# A nanobody at the edge of a CS domain-containing protein

Our target is a CS domain-containing protein from Spirurina, a group of nematodes, and the sequence here may be just one domain of it. The site joins two stretches of the chain: a strand running into a loop near the beginning, and a loop and short helix at the very end.

Here is the target: MDLDEASNNLPGPTGVKYDDSIATLKIHLVVLGIRAKSTIRASNTDVHLKYDDQSFRILLEVFKMNKKSKPPTKNYIDRRYFEMKKCPGKITVCEYKLMKDQCVLTIRKAVPGLWANALSS

And here is our starting nanobody: QLQLVESGGGLVQAGGSLRLSCTASGRTAYMGWFRQGPGKEREFVALIILSSGSTYYADSVKGRFTISRDNAKNTLYLQMNSLKSEDTAVYYCAAARSLDASFRSDGYWGKGTRVTVSS

Computed backbone of the complex, before any changes:
Amino acid sequence: MDLDEASNNLPGPTGVKYDDSIATLKIHLVVLGIRAKSTIRASNTDVHLKYDDQSFRILLEVFKMNKKSKPPTKNYIDRRYFEMKKCPGKITVCEYKLMKDQCVLTIRKAVPGLWANALSS
Amino acid sequence: QLQLVESGGGLVQAGGSLRLSCTASGRTAYMGWFRQGPGKEREFVALIILSSGSTYYADSVKGRFTISRDNAKNTLYLQMNSLKSEDTAVYYCAAARSLDASFRSDGYWGKGTRVTVSS
């Protein structure tokens, strides 16, 4: 599924938590069933992330392998979409890391300083 | 383990002034003050970035409070003027060791100093 189709049709994560710092914003996207990143075991989540200098979009697709099919295939069990159409400031890098039941986005700020969490105080 | 020790809290009349201090036992990248009033969540007050000297304040304290640092003493200050009853809280010193670290998840915290503003 592409990001444009996802943006029109899919729900967001079941929880969103912001953790703001001077250099970065971390966003915890709660998606039940995501397994943590592992060097031993293959991922159960396809991640589609695109960003520019002021926005980002992410699609998270959780799957189980169908062991009975030949070859084995992915059975997608959940799809979640999240975006920030205009960040409070410009960004230089947007990265992700999968952890148990969540995806953690790290947004690196072009100009250091607090963002939306400070504005909501 | 970085340690932070606050001092300077006390009882003061509304309209009065008070200066808080916080001494850090090691290097920090930025430091700040938070406060927690009775029955309330801890809220941001002010911060200073040590490398640039840049400061940031919560809207509720702008123009009344001033954050500053004495680099030689490794000490953070909060000058609080025109105090109001809603400023009554335990004030916590906070520090982060890198600009990538947040106060919430990665921060170091003092034990707090109590400020009571009477009407």

Nothing here comes from an assay; the structures and all effects on binding are a model's predictions.

In the starting complex, binder residues Tyr30, Leu47, Ile49 and Leu99 gather around the target's Ile22, while Asp100, Ser102, Arg104 and Ser105 supply polar contacts. Every swap is in the binder. Each variant is built on, and compared with, the best design so far, which I'll call the template.

## Around the target's Ile22

We begin with Tyr30Ser and Ile49Leu, at two positions that rest against the target's Ile22. In this variant, predicted recognition of the target is far poorer than in the template. The model cannot place the binder reliably, so we have no new contacts to read. Losing the ring may leave a gap, and leucine branches differently from isoleucine, but we can't separate those effects.

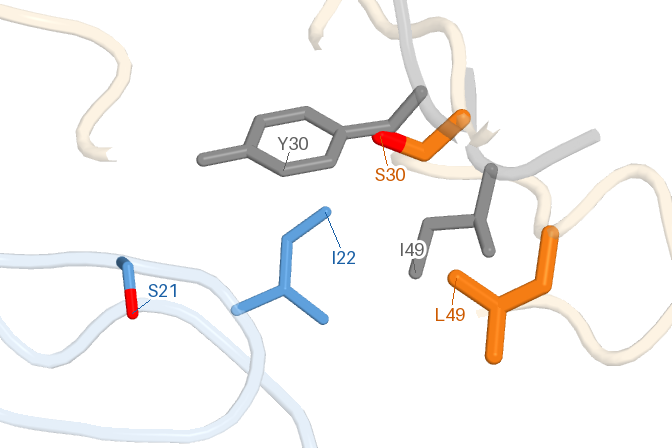
Tyr30Ser and Ile49Leu beside target Ser21 and Ile22, with old side chains in gray, new ones in orange and target residues in blue. In every panel, a dashed line is a polar contact in that particular model; the text follows the consensus of the predictions, so the two can differ.

Next come Leu47Phe and Ala101Asn. The leucine lies against the target's Ile22 and Leu114, and the alanine just grazes its Ser21. This variant is predicted to be a much weaker binder than the template. No dependable complex emerges; perhaps phenylalanine is too bulky for the space, though the asparagine could also contribute.

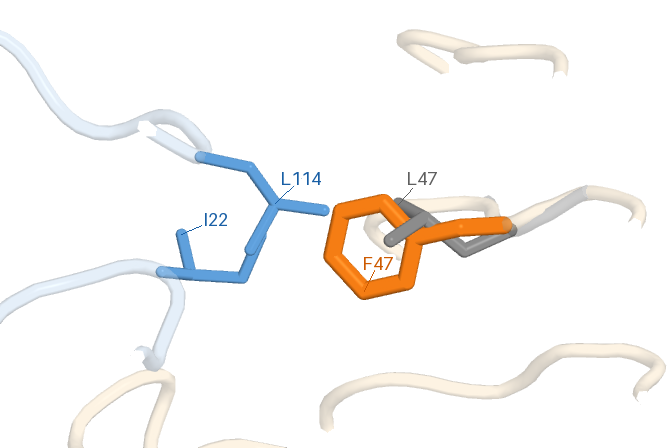
Leu47Phe, laid onto the template's pose, with target Ile22 and Leu114.

## The polar edge at the target's Tyr18 and Asp19

Now take Tyr30Asn with Ser102Arg, replacing the ring on the target's Ile22 and a serine that hydrogen bonds to its Asp19. As a result, expected affinity falls sharply, and the binder's position becomes uncertain. Arginine near an aspartate sounds attractive, but a long side chain may not fit where a short hydroxyl does, and the ring is missing too.

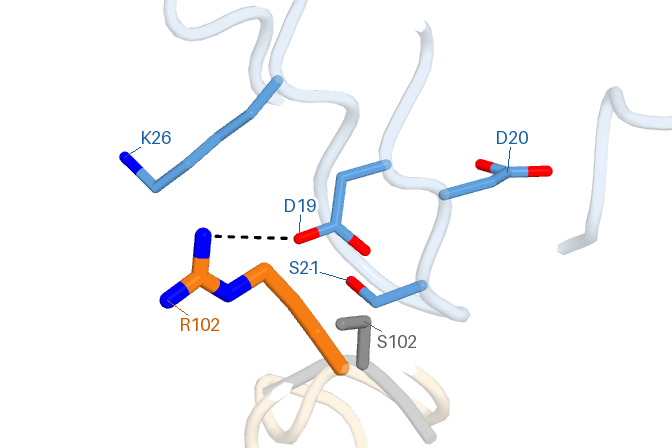
Ser102Arg near target Asp19, Asp20, Ser21 and Lys26.

Tyr30Thr and Arg104Pro change that same ring and an arginine that hydrogen bonds to the backbone of the target's Tyr18. The model says this greatly weakens the interface. It offers no trustworthy geometry, but proline cannot donate that bond and may also distort the binder's loop.

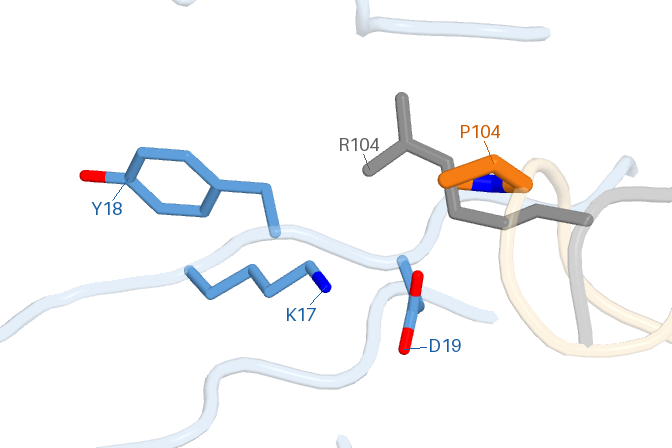
Arg104Pro alongside target Lys17, Tyr18 and Asp19.

What about Ile49Val with Ser105Arg? The isoleucine touches the target's Ile22, and the serine hydrogen bonds to its Asp19. Predicted recognition is poorer than in the template. Without a settled pose, I can only suggest that valine gives up some packing, or that arginine fails to replace the serine's bond.

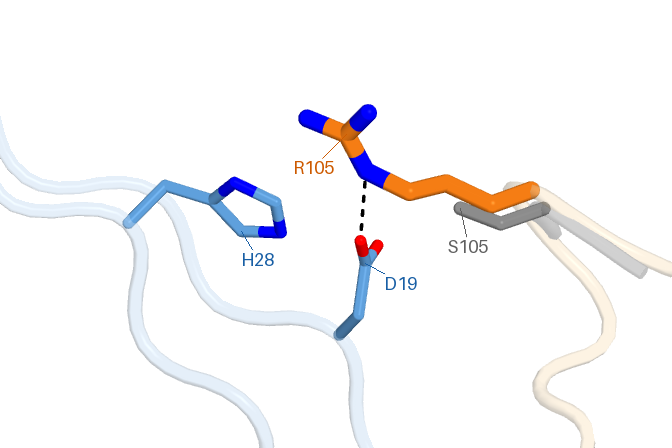
Ser105Arg with target Asp19 and His28.

Asp100Leu and Arg104Glu replace, respectively, a salt-bridge partner of the target's Arg108 and the donor to its Tyr18 backbone. The variant is computed to be a far weaker binder. Its contacts are unresolved, but leucine cannot form a salt bridge, and glutamate would bring negative charge toward the target's acidic Asp19.

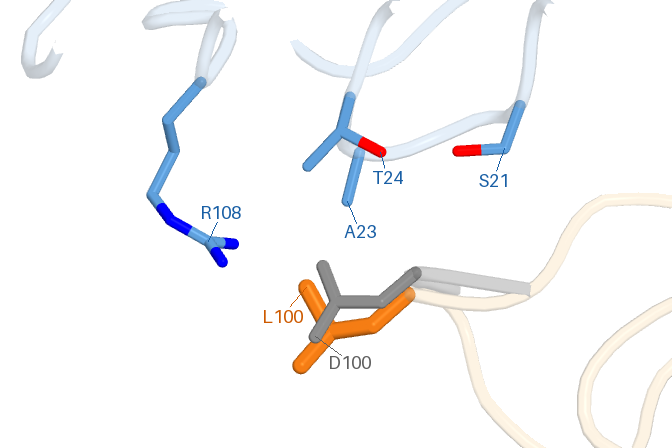
Asp100Leu, superimposed on the template's pose, near target Ser21, Ala23 and Arg108.

## Between the target's loop and its terminal helix

Consider Ile49Trp and Leu99Tyr. Both original side chains press on the target's Ile22, and the backbone of binder Leu99 hydrogen bonds to target Ser21 and to the backbone of Ile22 and Ala23. With these swaps, modelled affinity drops steeply. No convincing arrangement appears, possibly because two large rings hold the backbones too far apart to pair.

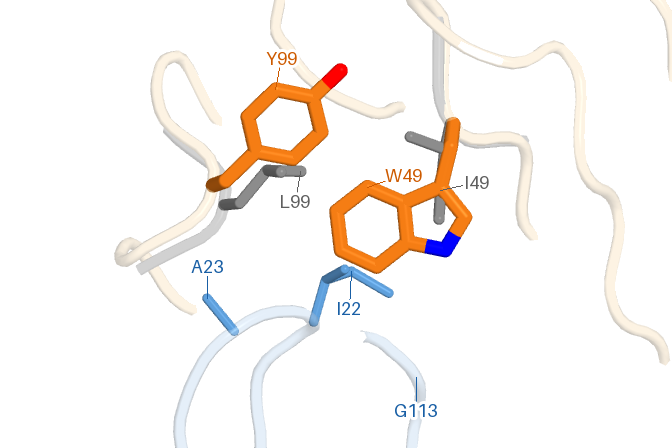
Leu99Tyr and Ile49Trp, laid onto the template's pose, with target Ile22, Ala23 and Gly113.

Arg104Ile and Ser105Arg effectively move an arginine one place along, replacing the side chains that bond to the target's Tyr18 and Asp19. According to the model, the interface is much weaker. The binder has no clear placement, and my inference is that keeping a positive charge nearby doesn't make up for changing both polar partners.

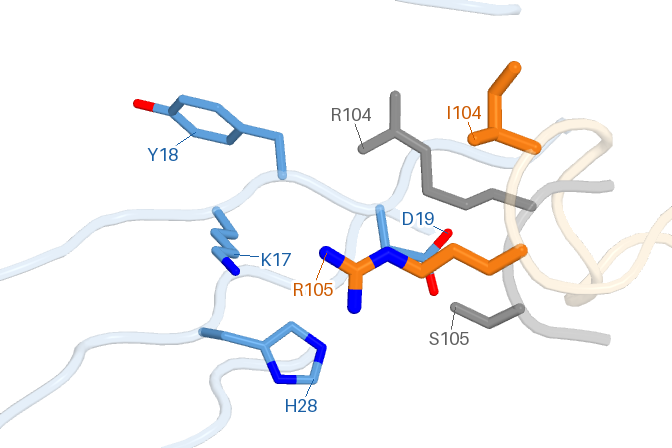
Ser105Arg and Arg104Ile near target Lys17, Tyr18, Asp19 and His28.

Still on the starting design, we try Leu47Ala and Arg104Lys. The leucine contacts the target's Ile22 and Leu114, and the arginine bonds to its Tyr18 backbone. In this variant, predicted recognition is greatly improved, and both swaps go into the template.

Binder Ala47 now only brushes target Leu114. Lys104 lacks the arginine's hydrogen bond and lies lightly against the target's Tyr18, Asp19, Ala118, Leu119 and Ser121. The new packing is elsewhere: binder Tyr30 reaches target Leu114, and binder Phe44 meets target Leu119. Smaller side chains may let the target's terminal segment settle closer, although we can't credit either swap alone. Notice that a design can give up contacts at the swapped positions and gain as a whole.

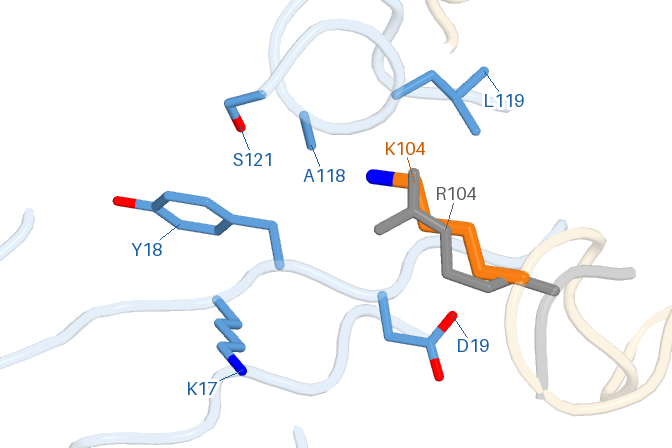
Arg104Lys among target Tyr18, Asp19, Ala118, Leu119 and Ser121.

On this template we make Tyr30Asp and Tyr56Gln. The first tyrosine spans the target's Ile22 and Leu114; the second lies against its Gly113 and Leu114 and hydrogen bonds to the Leu114 backbone. The variant is expected to bind far more weakly. There is no reliable structure to inspect, but polar side chains, one of them charged, probably cover this hydrophobic patch poorly.

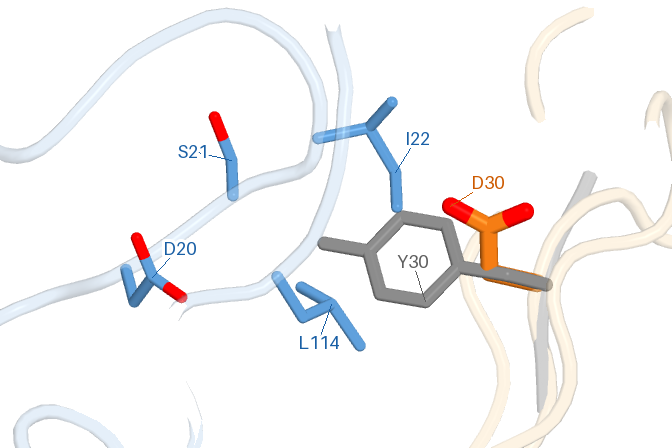
Tyr30Asp, placed in the template's pose, beside target Asp20, Ser21, Ile22 and Leu114.

Next are Leu99Ile and Ser105Lys. The leucine pairs its backbone with the target's loop and leans on Ile22 there, while the serine bonds to target Asp19. As a result of these swaps, predicted affinity increases, and we carry both forward.

Binder Ile99 keeps the backbone bonds and packs against target Ala23 as well as Ile22. Lys105 makes only glancing contact with target Asp19. Elsewhere, binder Ile49 gains packing with target Leu114, while binder Tyr56 loses it with target Gly113. Isoleucine branches close to the backbone, which may suit this extended pairing, and lysine may offer a loose electrostatic attraction. Either could account for the gain.

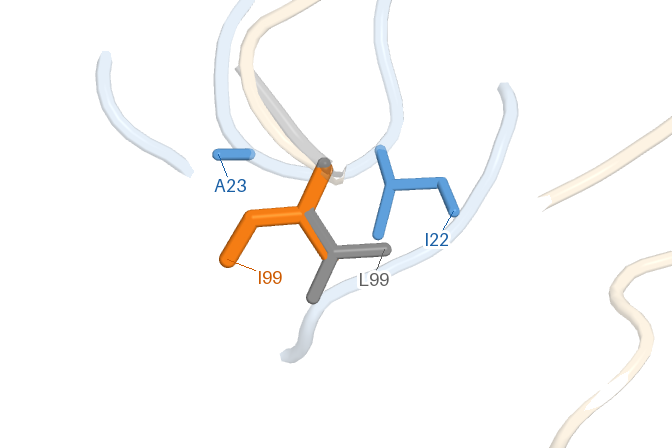
Leu99Ile against target Ile22 and Ala23.

## The binder's long loop, facing target Asp19 to Ala23

Asp100Val and Lys104Val change two lightly engaged residues. In this template the aspartate only skims the target's Ser21 and Ala23, without its earlier salt bridge, and the lysine sits between the target's strand and terminal helix. The model says the interface weakens severely, and it finds no secure pose. Such faint contacts don't explain the loss; charge or loop shape may matter.

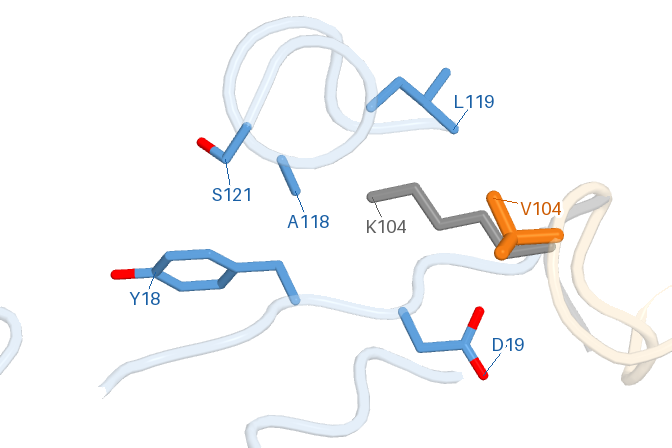
Lys104Val, overlaid on the template's pose, with target Tyr18, Asp19, Ala118, Leu119 and Ser121.

Now we try Ala101Asp and Lys104Glu, where the alanine grazes target Ser21 and the lysine grazes the strand and helix. Predicted recognition is far poorer than in the template.

This time we have contacts to read. Binder Asp101 still brushes target Ser21, but Glu104 retains only a slight touch on target Asp19. Binder Ile49 loses its packing with target Leu114, while binder Tyr56 regains target Gly113. A likely reason is repulsion, since two acids arrive and a positive charge leaves near the target's Asp19 and Asp20.

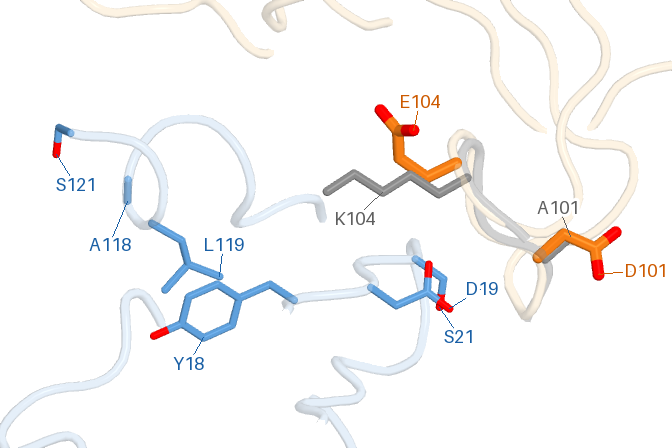
Lys104Glu and Ala101Asp near target Tyr18, Asp19, Ser21 and Leu119.

Ile49Leu comes next with Ser102Tyr. The isoleucine nestles against the target's Ile22, Gly113 and Leu114, and the serine bonds to its Asp19. This variant is modelled as a much weaker binder, with no well-defined placement. Tyrosine's hydroxyl sits much farther out than serine's and may miss the bond, while leucine may fit the patch less well.

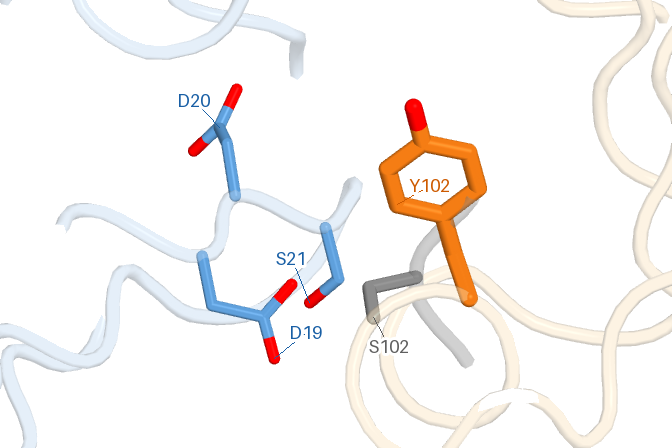
Ser102Tyr, laid onto the template's pose, beside target Asp19, Asp20 and Ser21.

## The target's Ile22 and Leu114 patch and its rim

Take Tyr30Phe and Ile99Trp. The tyrosine covers the target's Ile22 and Leu114, and the isoleucine lies along its Ile22 and Ala23, backbone to backbone. With this pair, computed affinity decreases greatly. The pose is unreliable, and the tempting explanation is that tryptophan crowds the paired backbones, though we can't dismiss the missing hydroxyl.

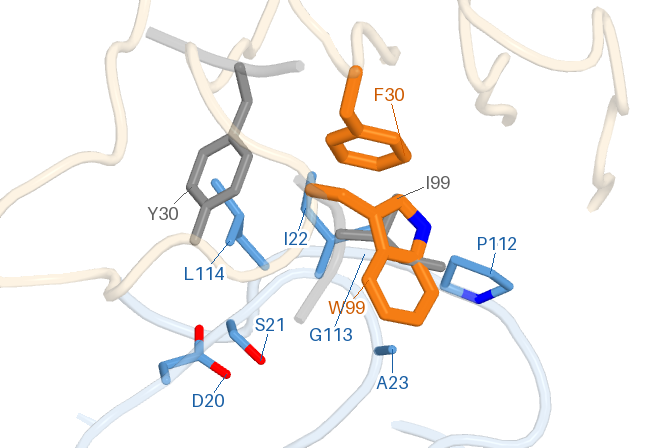
Ile99Trp and Tyr30Phe among target residues including Ser21, Ile22, Ala23 and Leu114.

Tyr30Phe then appears with Lys104Glu, changing the same ring and the lysine near the target's Asp19 and terminal helix. The model reports a much weaker interface and no clear docking. Every variant with glutamate at binder position 104 has fared badly, so charge is a plausible cause, and we still don't know whether the tyrosine's hydroxyl matters.

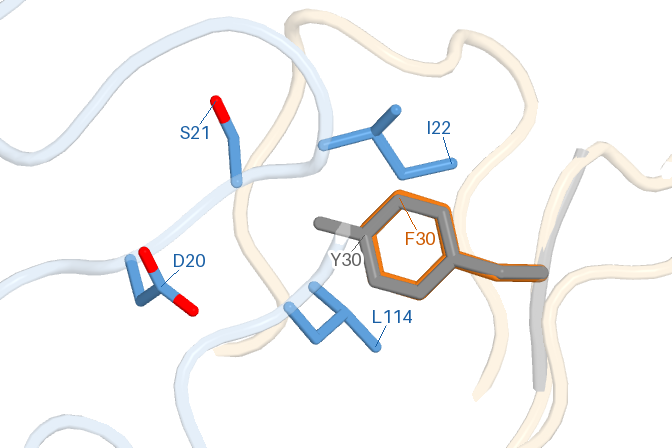
Tyr30Phe, set in the template's pose, with target Asp20, Ser21, Ile22 and Leu114.

Ser102Lys and Lys105Tyr both concern the target's Asp19, which the serine bonds to and the lysine just reaches. In this variant, predicted recognition is much poorer. We get no dependable contacts, but every variant with a large residue at binder position 102 has lost ground, which suggests a short donor fits best.

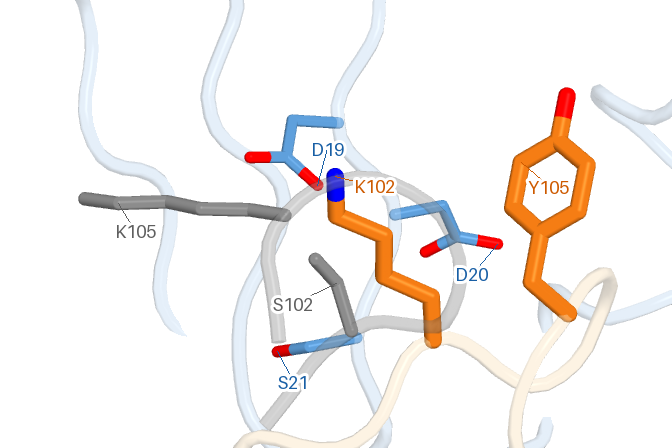
Ser102Lys and Lys105Tyr near target Asp19, Asp20 and Ser21.

Ile99Tyr and Asp100Leu replace the residue paired with the target's loop and its neighbor, which skims target Ser21 and Ala23. The variant is predicted to bind far more weakly than the template. Again the complex is uncertain. An aromatic ring at binder position 99 may be too large, though both variants containing Asp100Leu also fare poorly.

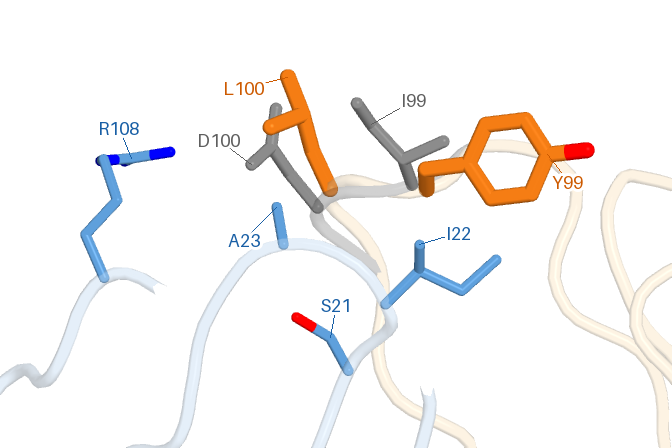
Ile99Tyr and Asp100Leu, superimposed on the template's pose, with target Ser21, Ile22, Ala23 and Arg108.

Now consider Tyr56Ile and Ile99Leu. The tyrosine rests on target Leu114 and bonds to its backbone; the isoleucine packs against target Ile22 and Ala23. As a result of the swaps, expected affinity decreases.

Binder Ile56 only brushes target Ile22 and Leu114, with no hydrogen bond. Leu99 keeps the backbone bonds but loses the packing with target Ala23. Binder Phe44 trades target Leu119 for Leu114, binder Ile49 loses that Leu114 contact, and binder Ser102 gains packing with target Asp19 and Ser21. The new contacts probably don't repay the lost ones, and either swap could be responsible.

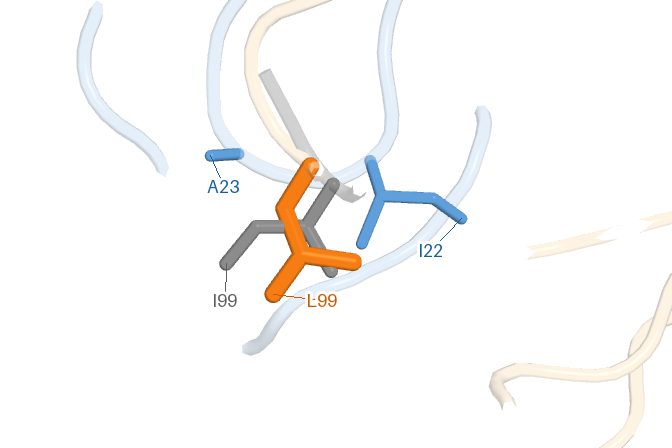
Ile99Leu beside target Ile22 and Ala23.

## The interface as a whole

The best design overall carries Leu47Ala, Leu99Ile, Arg104Lys and Ser105Lys. It is predicted to bind far better than the starting nanobody, although the model is only moderately confident of its interface.

Here is its sequence: QLQLVESGGGLVQAGGSLRLSCTASGRTAYMGWFRQGPGKEREFVAAIILSSGSTYYADSVKGRFTISRDNAKNTLYLQMNSLKSEDTAVYYCAAARSIDASFKKDGYWGKGTRVTVSS

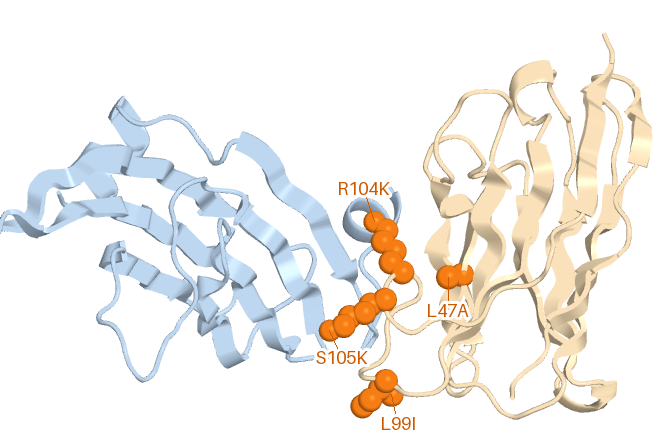
The whole final complex, with the target in pale blue, the binder in pale orange and side chains that differ from the start as orange spheres.

So what does this target want? Because the swaps come in pairs, preferences at single positions remain inferences. The predictions favor a fitted hydrophobic cover over the target's Ile22 and Leu114, provided by the binder's aromatic Tyr30 and branched Ile49. Binder Tyr56 adds a ring and a hydrogen bond at target Leu114, and binder Phe44 lies against the target's Ala116 and Leu119. At binder position 99, they favor a compact, branched aliphatic residue whose backbone pairs with the target's loop.

Around that core, they favor a small residue at binder position 47, a short hydrogen-bond donor at 102 for the target's Asp19, and lysines at 104 and 105. They argue against small polar replacements for the binder's Tyr30, bulky rings at 47, 49 or 99, large side chains at 102, and acidic residues, hydrophobic residues or proline at 104.